The target was 4a-hydroxytetrahydrobiopterin dehydratase from Nitrosomonadaceae, an enzyme that helps recycle a pterin cofactor; the chain used may be one domain of it. The binder was a 79-residue minibinder. Every structure and every outcome below is a prediction model's reading of the interface, not a laboratory measurement.

Target sequence: MDENAEQLWICKDHPPSLFRRFQFDGYNSLRIFLDRLADLSKETEYYPDISFGLNYANITVYASNEKVLSEDDKAFAQRVDELIDPT

Starting binder sequence: QSLKEDLQEIGLKFGKNAAEDLGYDEDDYDKVKIPIHFIDFDFEDEDLENYYYTLRIKPEKKGDGSFEINLYFIKTKLQ

In silico complex, binder last:
């Protein structure tokens, strides 16, 4: 069962950003995701906005130039997608 | 392990990573402070369904060359 099958990032305009909610089976899965996100943020030097409950995370990737989402912004979002499932 | 301890642990990881990105390495831990602020938290039994949490990272370089990496965990009621 893939609760994240509809994993489309939503484009927002105010400010330009990509938003996605990630669902987890429980806190342990969420906590592992946050650890991996910390590692990714260090590697890329980009720190997204993070909100979460005990079994979900809302990730916001802001346009780095504040006007338009770049290919680098989209690439970061795709790497965040890979943190939940390496396959 | 408690929710507070887990949030402190992950917050410190984000804070240490941010400090390294700003040019401090692991040997400079005495020169970097990473204060963790819990906004509107009550660590007794929490109602997951009505709240969400935000992590915000605010690095600040002090005039004496030291750093503070302010971590904010903000508890917000769902609307």
């Amino acid at each position: 069962m893939d609760e994240n099958a509809e994993q489309l990032w939503i484009c927002k305009d105010h400010p330009p950003s990509l938003f996605r909610r990630f669902q987890f089976d429980g806190y342990n899965s969420l906590r592992i995701f946050l650890d991996r996100l910390a590692d990714l943020s260090k590697e890329t030097e980009y720190y997204p906005d993070i909100s979460f409950g005990l079994n979900y995370a809302n990730i916001t990737v802001y346009a780095s130039n504040e006007k338009v989402l770049s290919e680098d912004d989209k690439a970061f979002a795709q790497r965040v997608d890979e943190l939940i499932d390496p396959t | 392990q408690s929710l507070k301890e887990d949030l402190q642990e992950i917050g410190l990881k984000f804070g240490k990573n941010a400090a390294e990105d700003l040019g401090y390495d692991e040997d400079d831990y005495d020169k970097v402070k990473i204060p963790i602020h819990f906004i509107d938290f009550d660590f007794e039994d929490e109602d997951l369904e009505n709240y969400y949490y935000t992590l915000r990272i605010k690095p600040e370089k002090k005039g004496d060359g030291s750093f503070e990496i302010n971590l904010y965990f903000i508890k917000t009621k769902l609307q």

The starting design was predicted to sit on the target in two ways. Its helix 1 lay along target helix residues from Y27 to K42. There binder D6 hydrogen-bonded to Y27, E9 and K13 formed salt bridges with R31 and with D35 and D39, and I10 and F14 covered apolar ground around L34, L37 and A38. Its strand 2 ran beside the target strand holding D49 to F52, joined to it by backbone hydrogen bonds from Y53 and L55. Each mutant was built on the best design so far, the parent sequence, and its edits were kept only if it was predicted to do better.

The first mutant carried E20Q on helix 1 and Y53A on strand 2. The predicted binding call for E20Q/Y53A against the target was essentially no change. E20 had formed a salt bridge with target K42; Q20 lost that charge pairing but still touched K42. A53 kept both the backbone hydrogen bond and the contact with F52. Since the backbone bond does not depend on the side chain, the tyrosine was perhaps dispensable here.

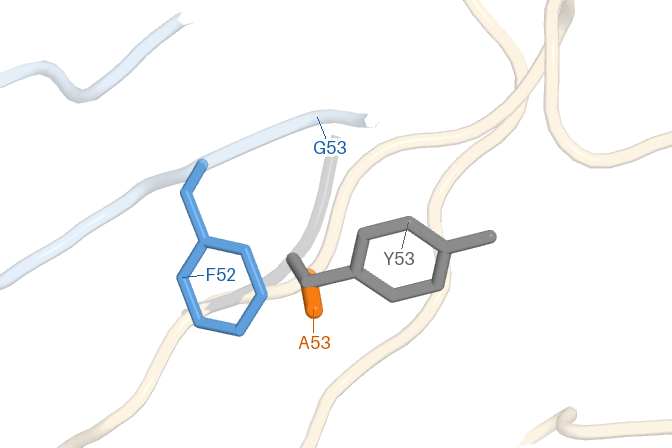
Close-up of Y53A, with the old side chain in gray, the new one in orange and the target's F52 and G53 in blue. The close-ups each come from a single predicted structure, whose polar contacts are dashed; the text follows the consensus of the predictions, so the two can differ.

The next mutant joined two strand 2 edits, Y53E and L55Y. For this binder, Y53E/L55Y was predicted to hinder binding severely. Y53 and L55 had held the backbone hydrogen bonds to F52 and I50; both were lost as the whole pose shifted, and H37 paired with I50 instead. An acidic side chain beside aromatic F52 is a plausible irritant, but the two edits cannot be separated.

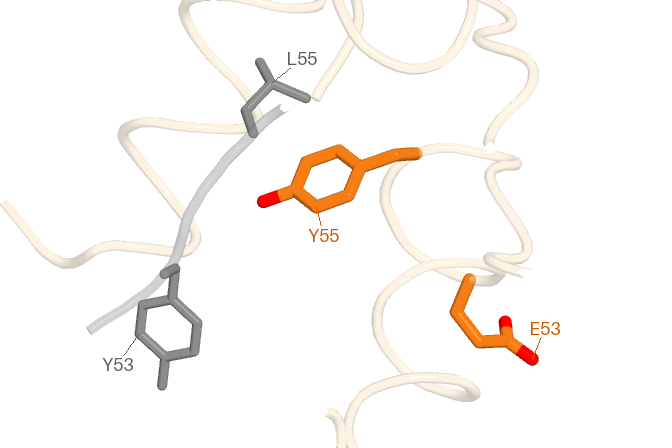
Close-up of Y53E/L55Y, with the old binder laid onto the new pose and no target residue close enough to be drawn.

Two helix 1 positions changed in the following mutant, I10F and D21E. The predicted effect of I10F/D21E on binding, judged against the parent sequence, was a large reduction. I10 had rested on R31, L34 and D35, while D21 had hydrogen-bonded to Y47 despite having the like-charged E45 nearby. The model did not settle on a trustworthy pose for the mutant, so its contacts cannot explain the loss or say which edit caused it.

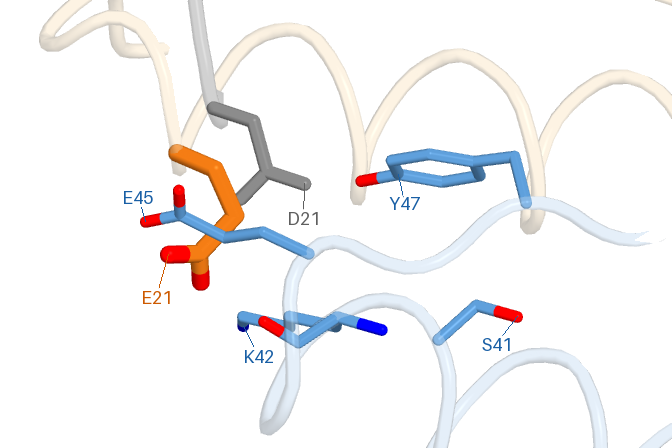
Close-up of D21E, with the target's S41, K42, E45 and Y47 drawn.

K58V replaced a charged strand 2 residue with an apolar one. With K58V in place, the binder was predicted to match the parent sequence closely. Neither side chain made a lasting contact with the target, which probably explains why the swap mattered so little.

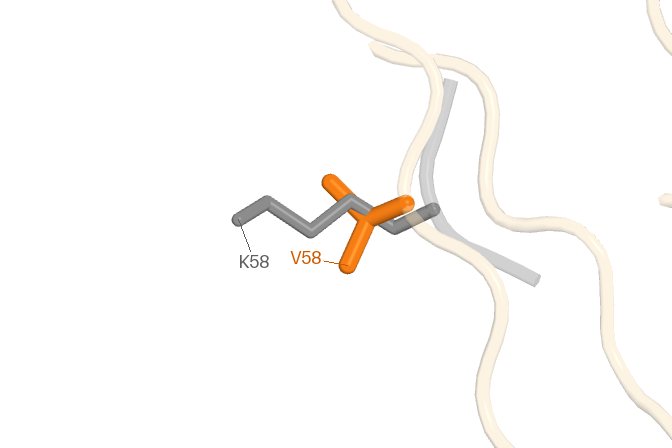
Close-up of K58V, with no target residue close enough to be drawn.

F14L came next, in the middle of helix 1. F14L in the binder: predicted to be a poorer binder than the parent sequence. F14 had touched L37, A38, Y47 and I50, whereas L14 reached only A38 and Y47. Leucine is smaller and not aromatic, so it probably covered less of this apolar site. A few new contacts around G53, S51 and D49 did not make up for that.

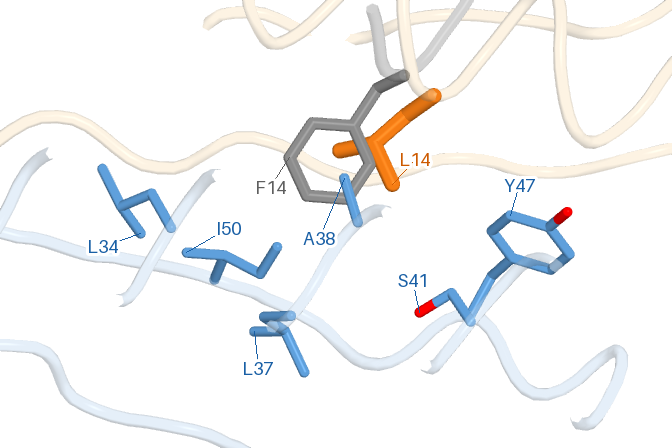
Close-up of F14L, with the target's L34, L37, A38, S41, Y47 and I50 drawn.

Another mutant combined A18L on helix 1 with Y29W on helix 2. The predicted binding call for A18L/Y29W against the target was a gain, and both edits entered the parent sequence. Residue 18 kept its backbone hydrogen bond to Y47 and its contact with that tyrosine; leucine's larger apolar side chain may have strengthened the contact. Residue 29 touched nothing on the target before or after. Because the edits came together, neither can be credited alone.

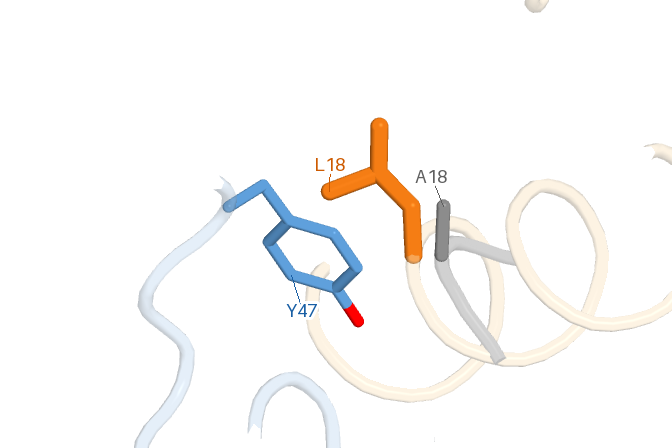
Close-up of A18L, with the target's Y47 drawn.

L48E then altered a binder loop. For this binder, L48E was predicted to help binding, and it joined the parent sequence. L48 had leaned on Y27 and L54, while E48 kept only a faint contact with L54. An acidic residue may suit an exposed loop better than leucine does, but the contacts themselves do not explain the gain.

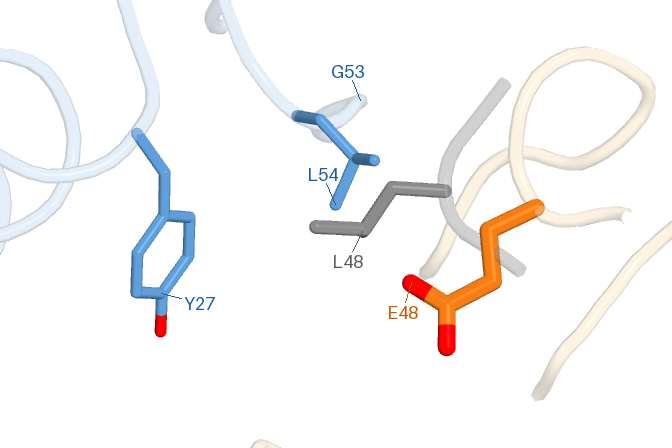
Close-up of L48E, with the target's Y27, G53 and L54 drawn.

F67L lay on strand 3, away from the target. The predicted effect of F67L on binding, judged against the parent sequence, was an improvement, so it too was carried forward. Neither side chain met the target, and N17 even lost its side-chain contact with Y47. Any benefit was presumably indirect; the interface offers no explanation.

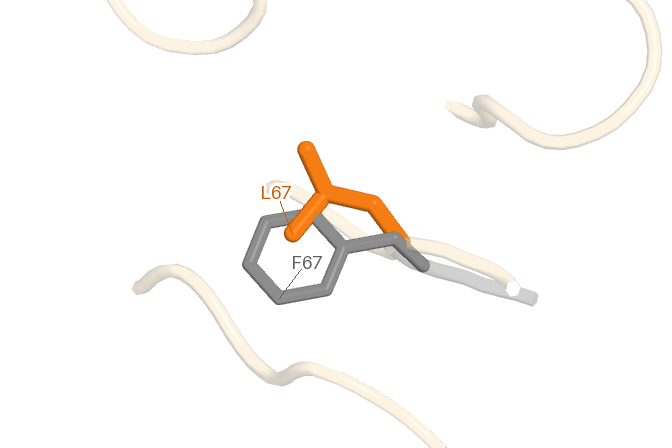
Close-up of F67L, with no target residue close enough to be drawn.

P35N, in a loop, was then tested together with K58V. With P35N/K58V in place, the binder was predicted to perform about as well as the parent sequence. None of the old or new side chains touched the target. The salt bridge between binder R56 and target D49 did disappear, yet the prediction hardly moved, which suggests that this one bridge carried little weight.

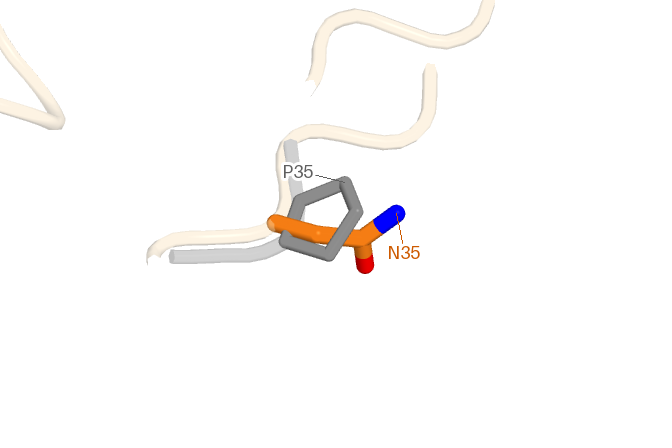
Close-up of P35N, with no target residue close enough to be drawn.

The next mutant put L3W at the start of helix 1 and Y53K on strand 2. L3W/Y53K in the binder: predicted to be a poorer binder than the parent sequence. L3 had rested on Y27, and W3 lost that contact. K53 kept its backbone hydrogen bond and its contact with F52, though the R56 to D49 salt bridge was gone. The bulkier tryptophan may have fitted badly near Y27, but the pairing leaves the cause open.

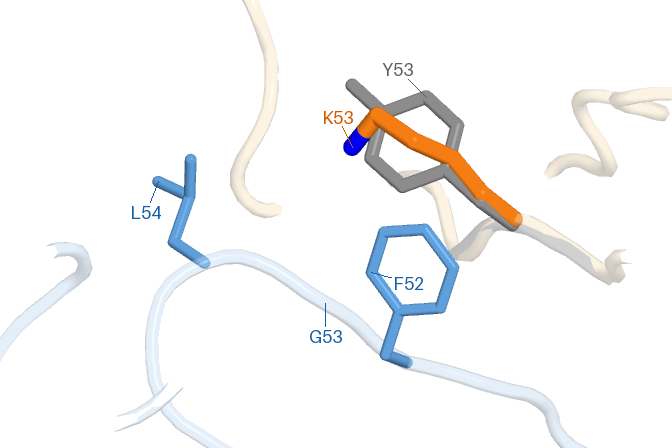
Close-up of Y53K, with the target's F52, G53 and L54 drawn.

F14S returned to the middle of helix 1. The predicted binding call for F14S against the target was a heavy loss. Where F14 had met L37, A38, Y47 and I50, S14 only grazed A38 and Y47. Serine is small and polar, so it likely left this apolar site mostly uncovered.

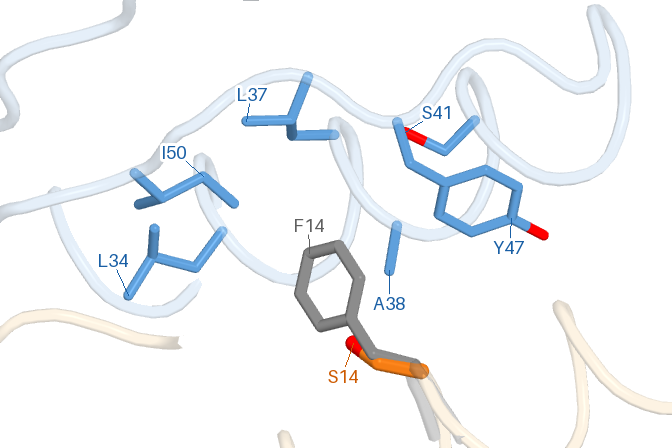
Close-up of F14S, with the target's L34, L37, A38, S41, Y47 and I50 drawn.

D6E and F14L, both on helix 1, were then combined. For this binder, D6E/F14L was predicted to hinder binding badly. E6 kept the hydrogen bond to Y27 and the salt bridge with R31, as expected from its matching charge, while L14 again lost L37 and I50. The smaller side chain at 14 probably contributed, since F14L alone had already been predicted worse; how much D6E added is unknown.

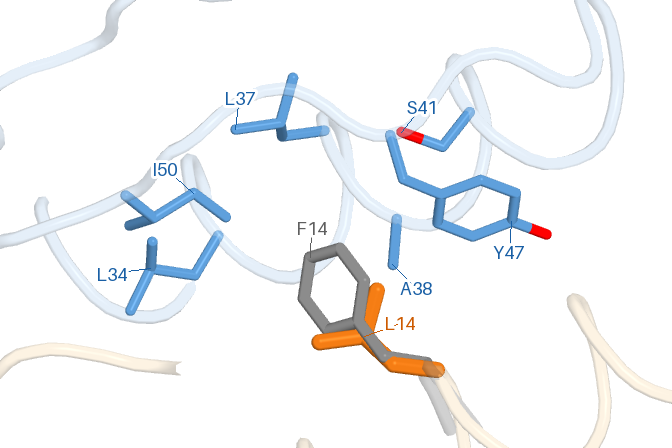
Close-up of F14L in the D6E/F14L mutant, with the target's L34, L37, A38, S41, Y47 and I50 drawn.

K77R exchanged one positively charged residue for another on strand 3. The predicted effect of K77R on binding, judged against the parent sequence, was close to neutral. Neither side chain had a lasting contact with the target, and the charge was preserved, so little change is unsurprising.

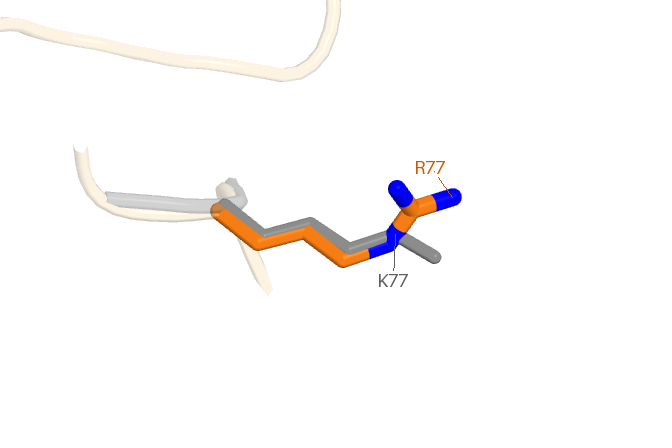
Close-up of K77R, with no target residue close enough to be drawn.

Another mutant paired D6L on helix 1 with R56N on strand 2. With D6L/R56N in place, the binder was predicted to fall far short of the parent sequence. D6 had hydrogen-bonded to Y27 and formed a salt bridge with R31; L6 still touched both residues but could do neither. N56 also lost the salt bridge with D49. Giving up the negative charge facing R31 is the likelier cause, though the mutant does not isolate it.

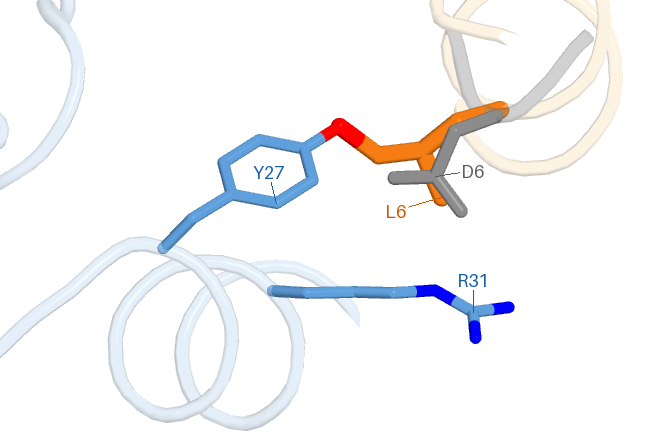
Close-up of D6L, with the target's Y27 and R31 drawn.

F14I was also tested with R56N. F14I/R56N in the binder: predicted to be a much poorer binder than the parent sequence. I14 kept A38 and Y47 but lost L37 and I50, just as leucine had, and N56 again lacked the salt bridge with D49. I10 also let go of R31 and D35. An aliphatic side chain seems too small a replacement for F14, although R56N may have added to the damage.

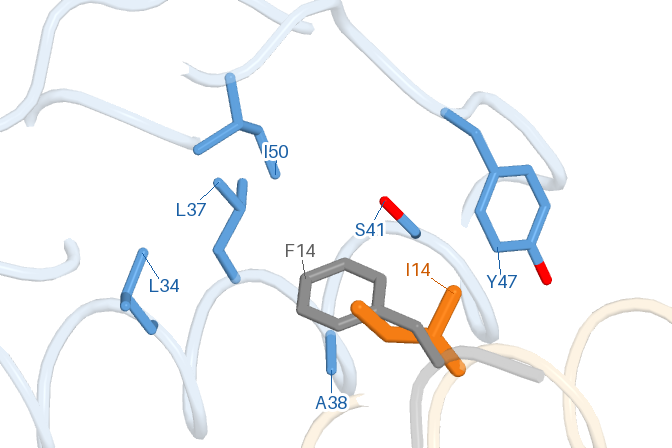
Close-up of F14I, with the target's L34, L37, A38, S41, Y47 and I50 drawn.

H37P changed strand 1. The predicted binding call for H37P against the target was roughly no change. Neither histidine nor proline made a lasting contact with the target, so the edit probably had little to disturb at the interface.

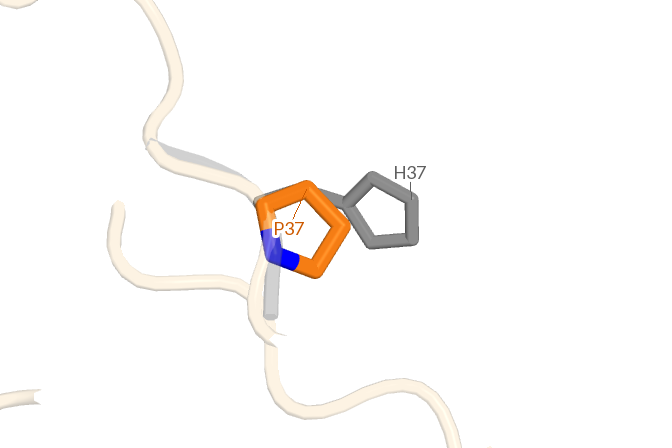
Close-up of H37P, with no target residue close enough to be drawn.

D27E lengthened an acidic side chain on helix 2. For this binder, D27E was predicted to be nearly binding-neutral. The charge stayed the same, and the position had no lasting contact with the target in either form.

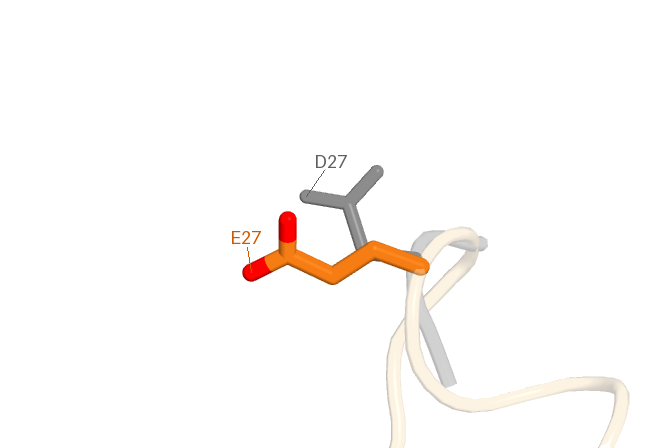
Close-up of D27E, with no target residue close enough to be drawn.

I10R and D21Y both fell on helix 1. The predicted effect of I10R/D21Y on binding, judged against the parent sequence, was a severe reduction. R10 gained a salt bridge with D35 but lost L34 and brought its positive charge close to R31. Y21 gave up the hydrogen bond to Y47 while touching E43 and T44. Nearby, E9 lost its salt bridge with R31 and K13 its own with D35. Like charges at R31 may have unsettled this stretch, but the edits' shares are unresolved.

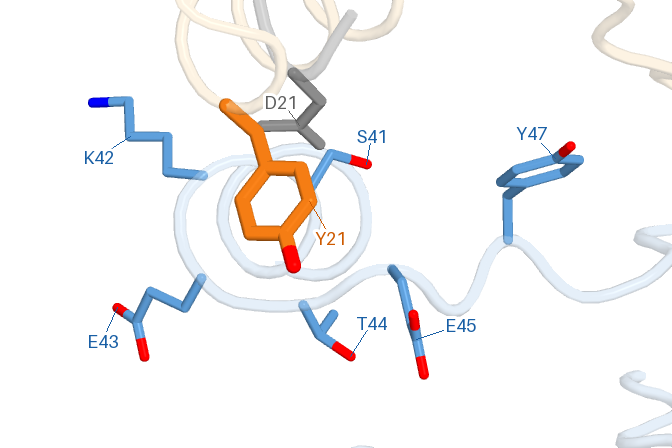
Close-up of D21Y, with the target's S41, K42, E43, T44, E45 and Y47 drawn.

K13W on helix 1 was joined by L78M near the binder's end. With K13W/L78M in place, the binder was predicted to underperform the parent sequence by a wide margin. K13 had formed salt bridges with D35 and D39 and a hydrogen bond to the backbone of D35. W13 kept only a hydrogen bond to D39 and contacts with A38 and D39. M78 grazed Y56 just as L78 had, so the lost positive charge is the likelier reason.

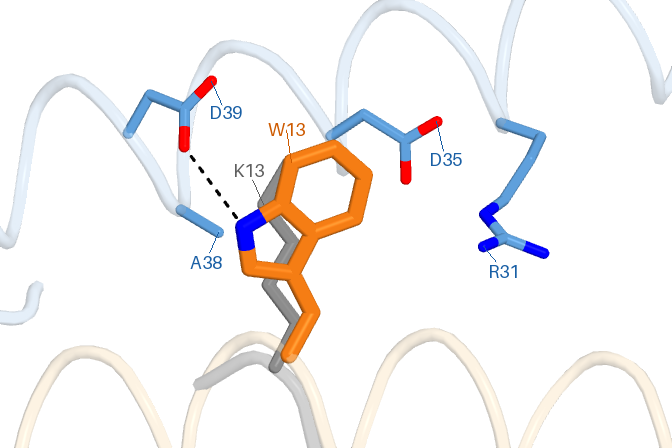
Close-up of K13W, with the target's R31, D35, A38 and D39 drawn.

The best design overall was therefore the parent sequence carrying A18L, Y29W, L48E and F67L, predicted to be far better than the starting design.

Final binder sequence: QSLKEDLQEIGLKFGKNLAEDLGYDEDDWDKVKIPIHFIDFDFEDEDEENYYYTLRIKPEKKGDGSLEINLYFIKTKLQ

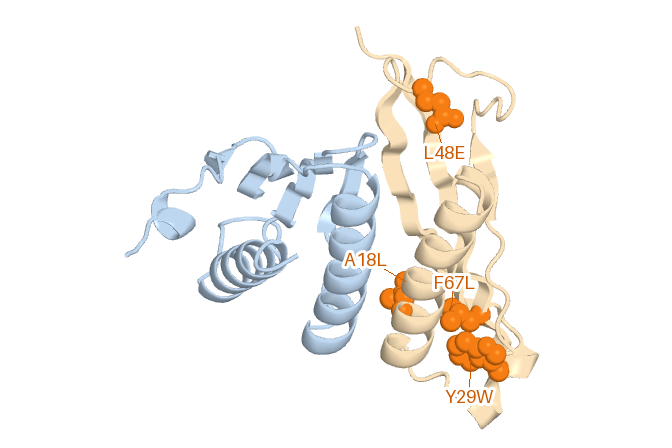
The whole final complex, with the target in pale blue, the binder in pale orange and the side chains that differ from the start as orange spheres.

Taken together, the predictions favor a binder whose helix 1 matches the target's helical face residue by residue. Position 14 gives the clearest lesson: it wants a large aromatic side chain against L37, A38, Y47 and I50, because leucine alone was predicted worse and serine far worse, and isoleucine also failed alongside R56N. Position 13 appears to want a positive charge facing D35 and D39, and position 6 an acid facing Y27 and R31, though both rest on paired edits. Position 10 seems best left as isoleucine, and D21 is better left alone, with the same doubt. Leucine at 18 is favored beside Y47, but it arrived with Y29W.

On strand 2, the backbone pairing with I50 and F52 looks worth protecting. Position 53 tolerated alanine when paired with E20Q, whereas the mutants with glutamate or lysine there did worse in company with other edits. The salt bridge from R56 to D49 seems helpful at most. Away from the contacts, L48E and F67L were each predicted to help for reasons the interface does not show, while edits at 27, 37, 58 and 77 changed little. What to avoid, then, is shrinking F14, removing the charges that face R31, D35 and D39, or placing a positive charge beside R31.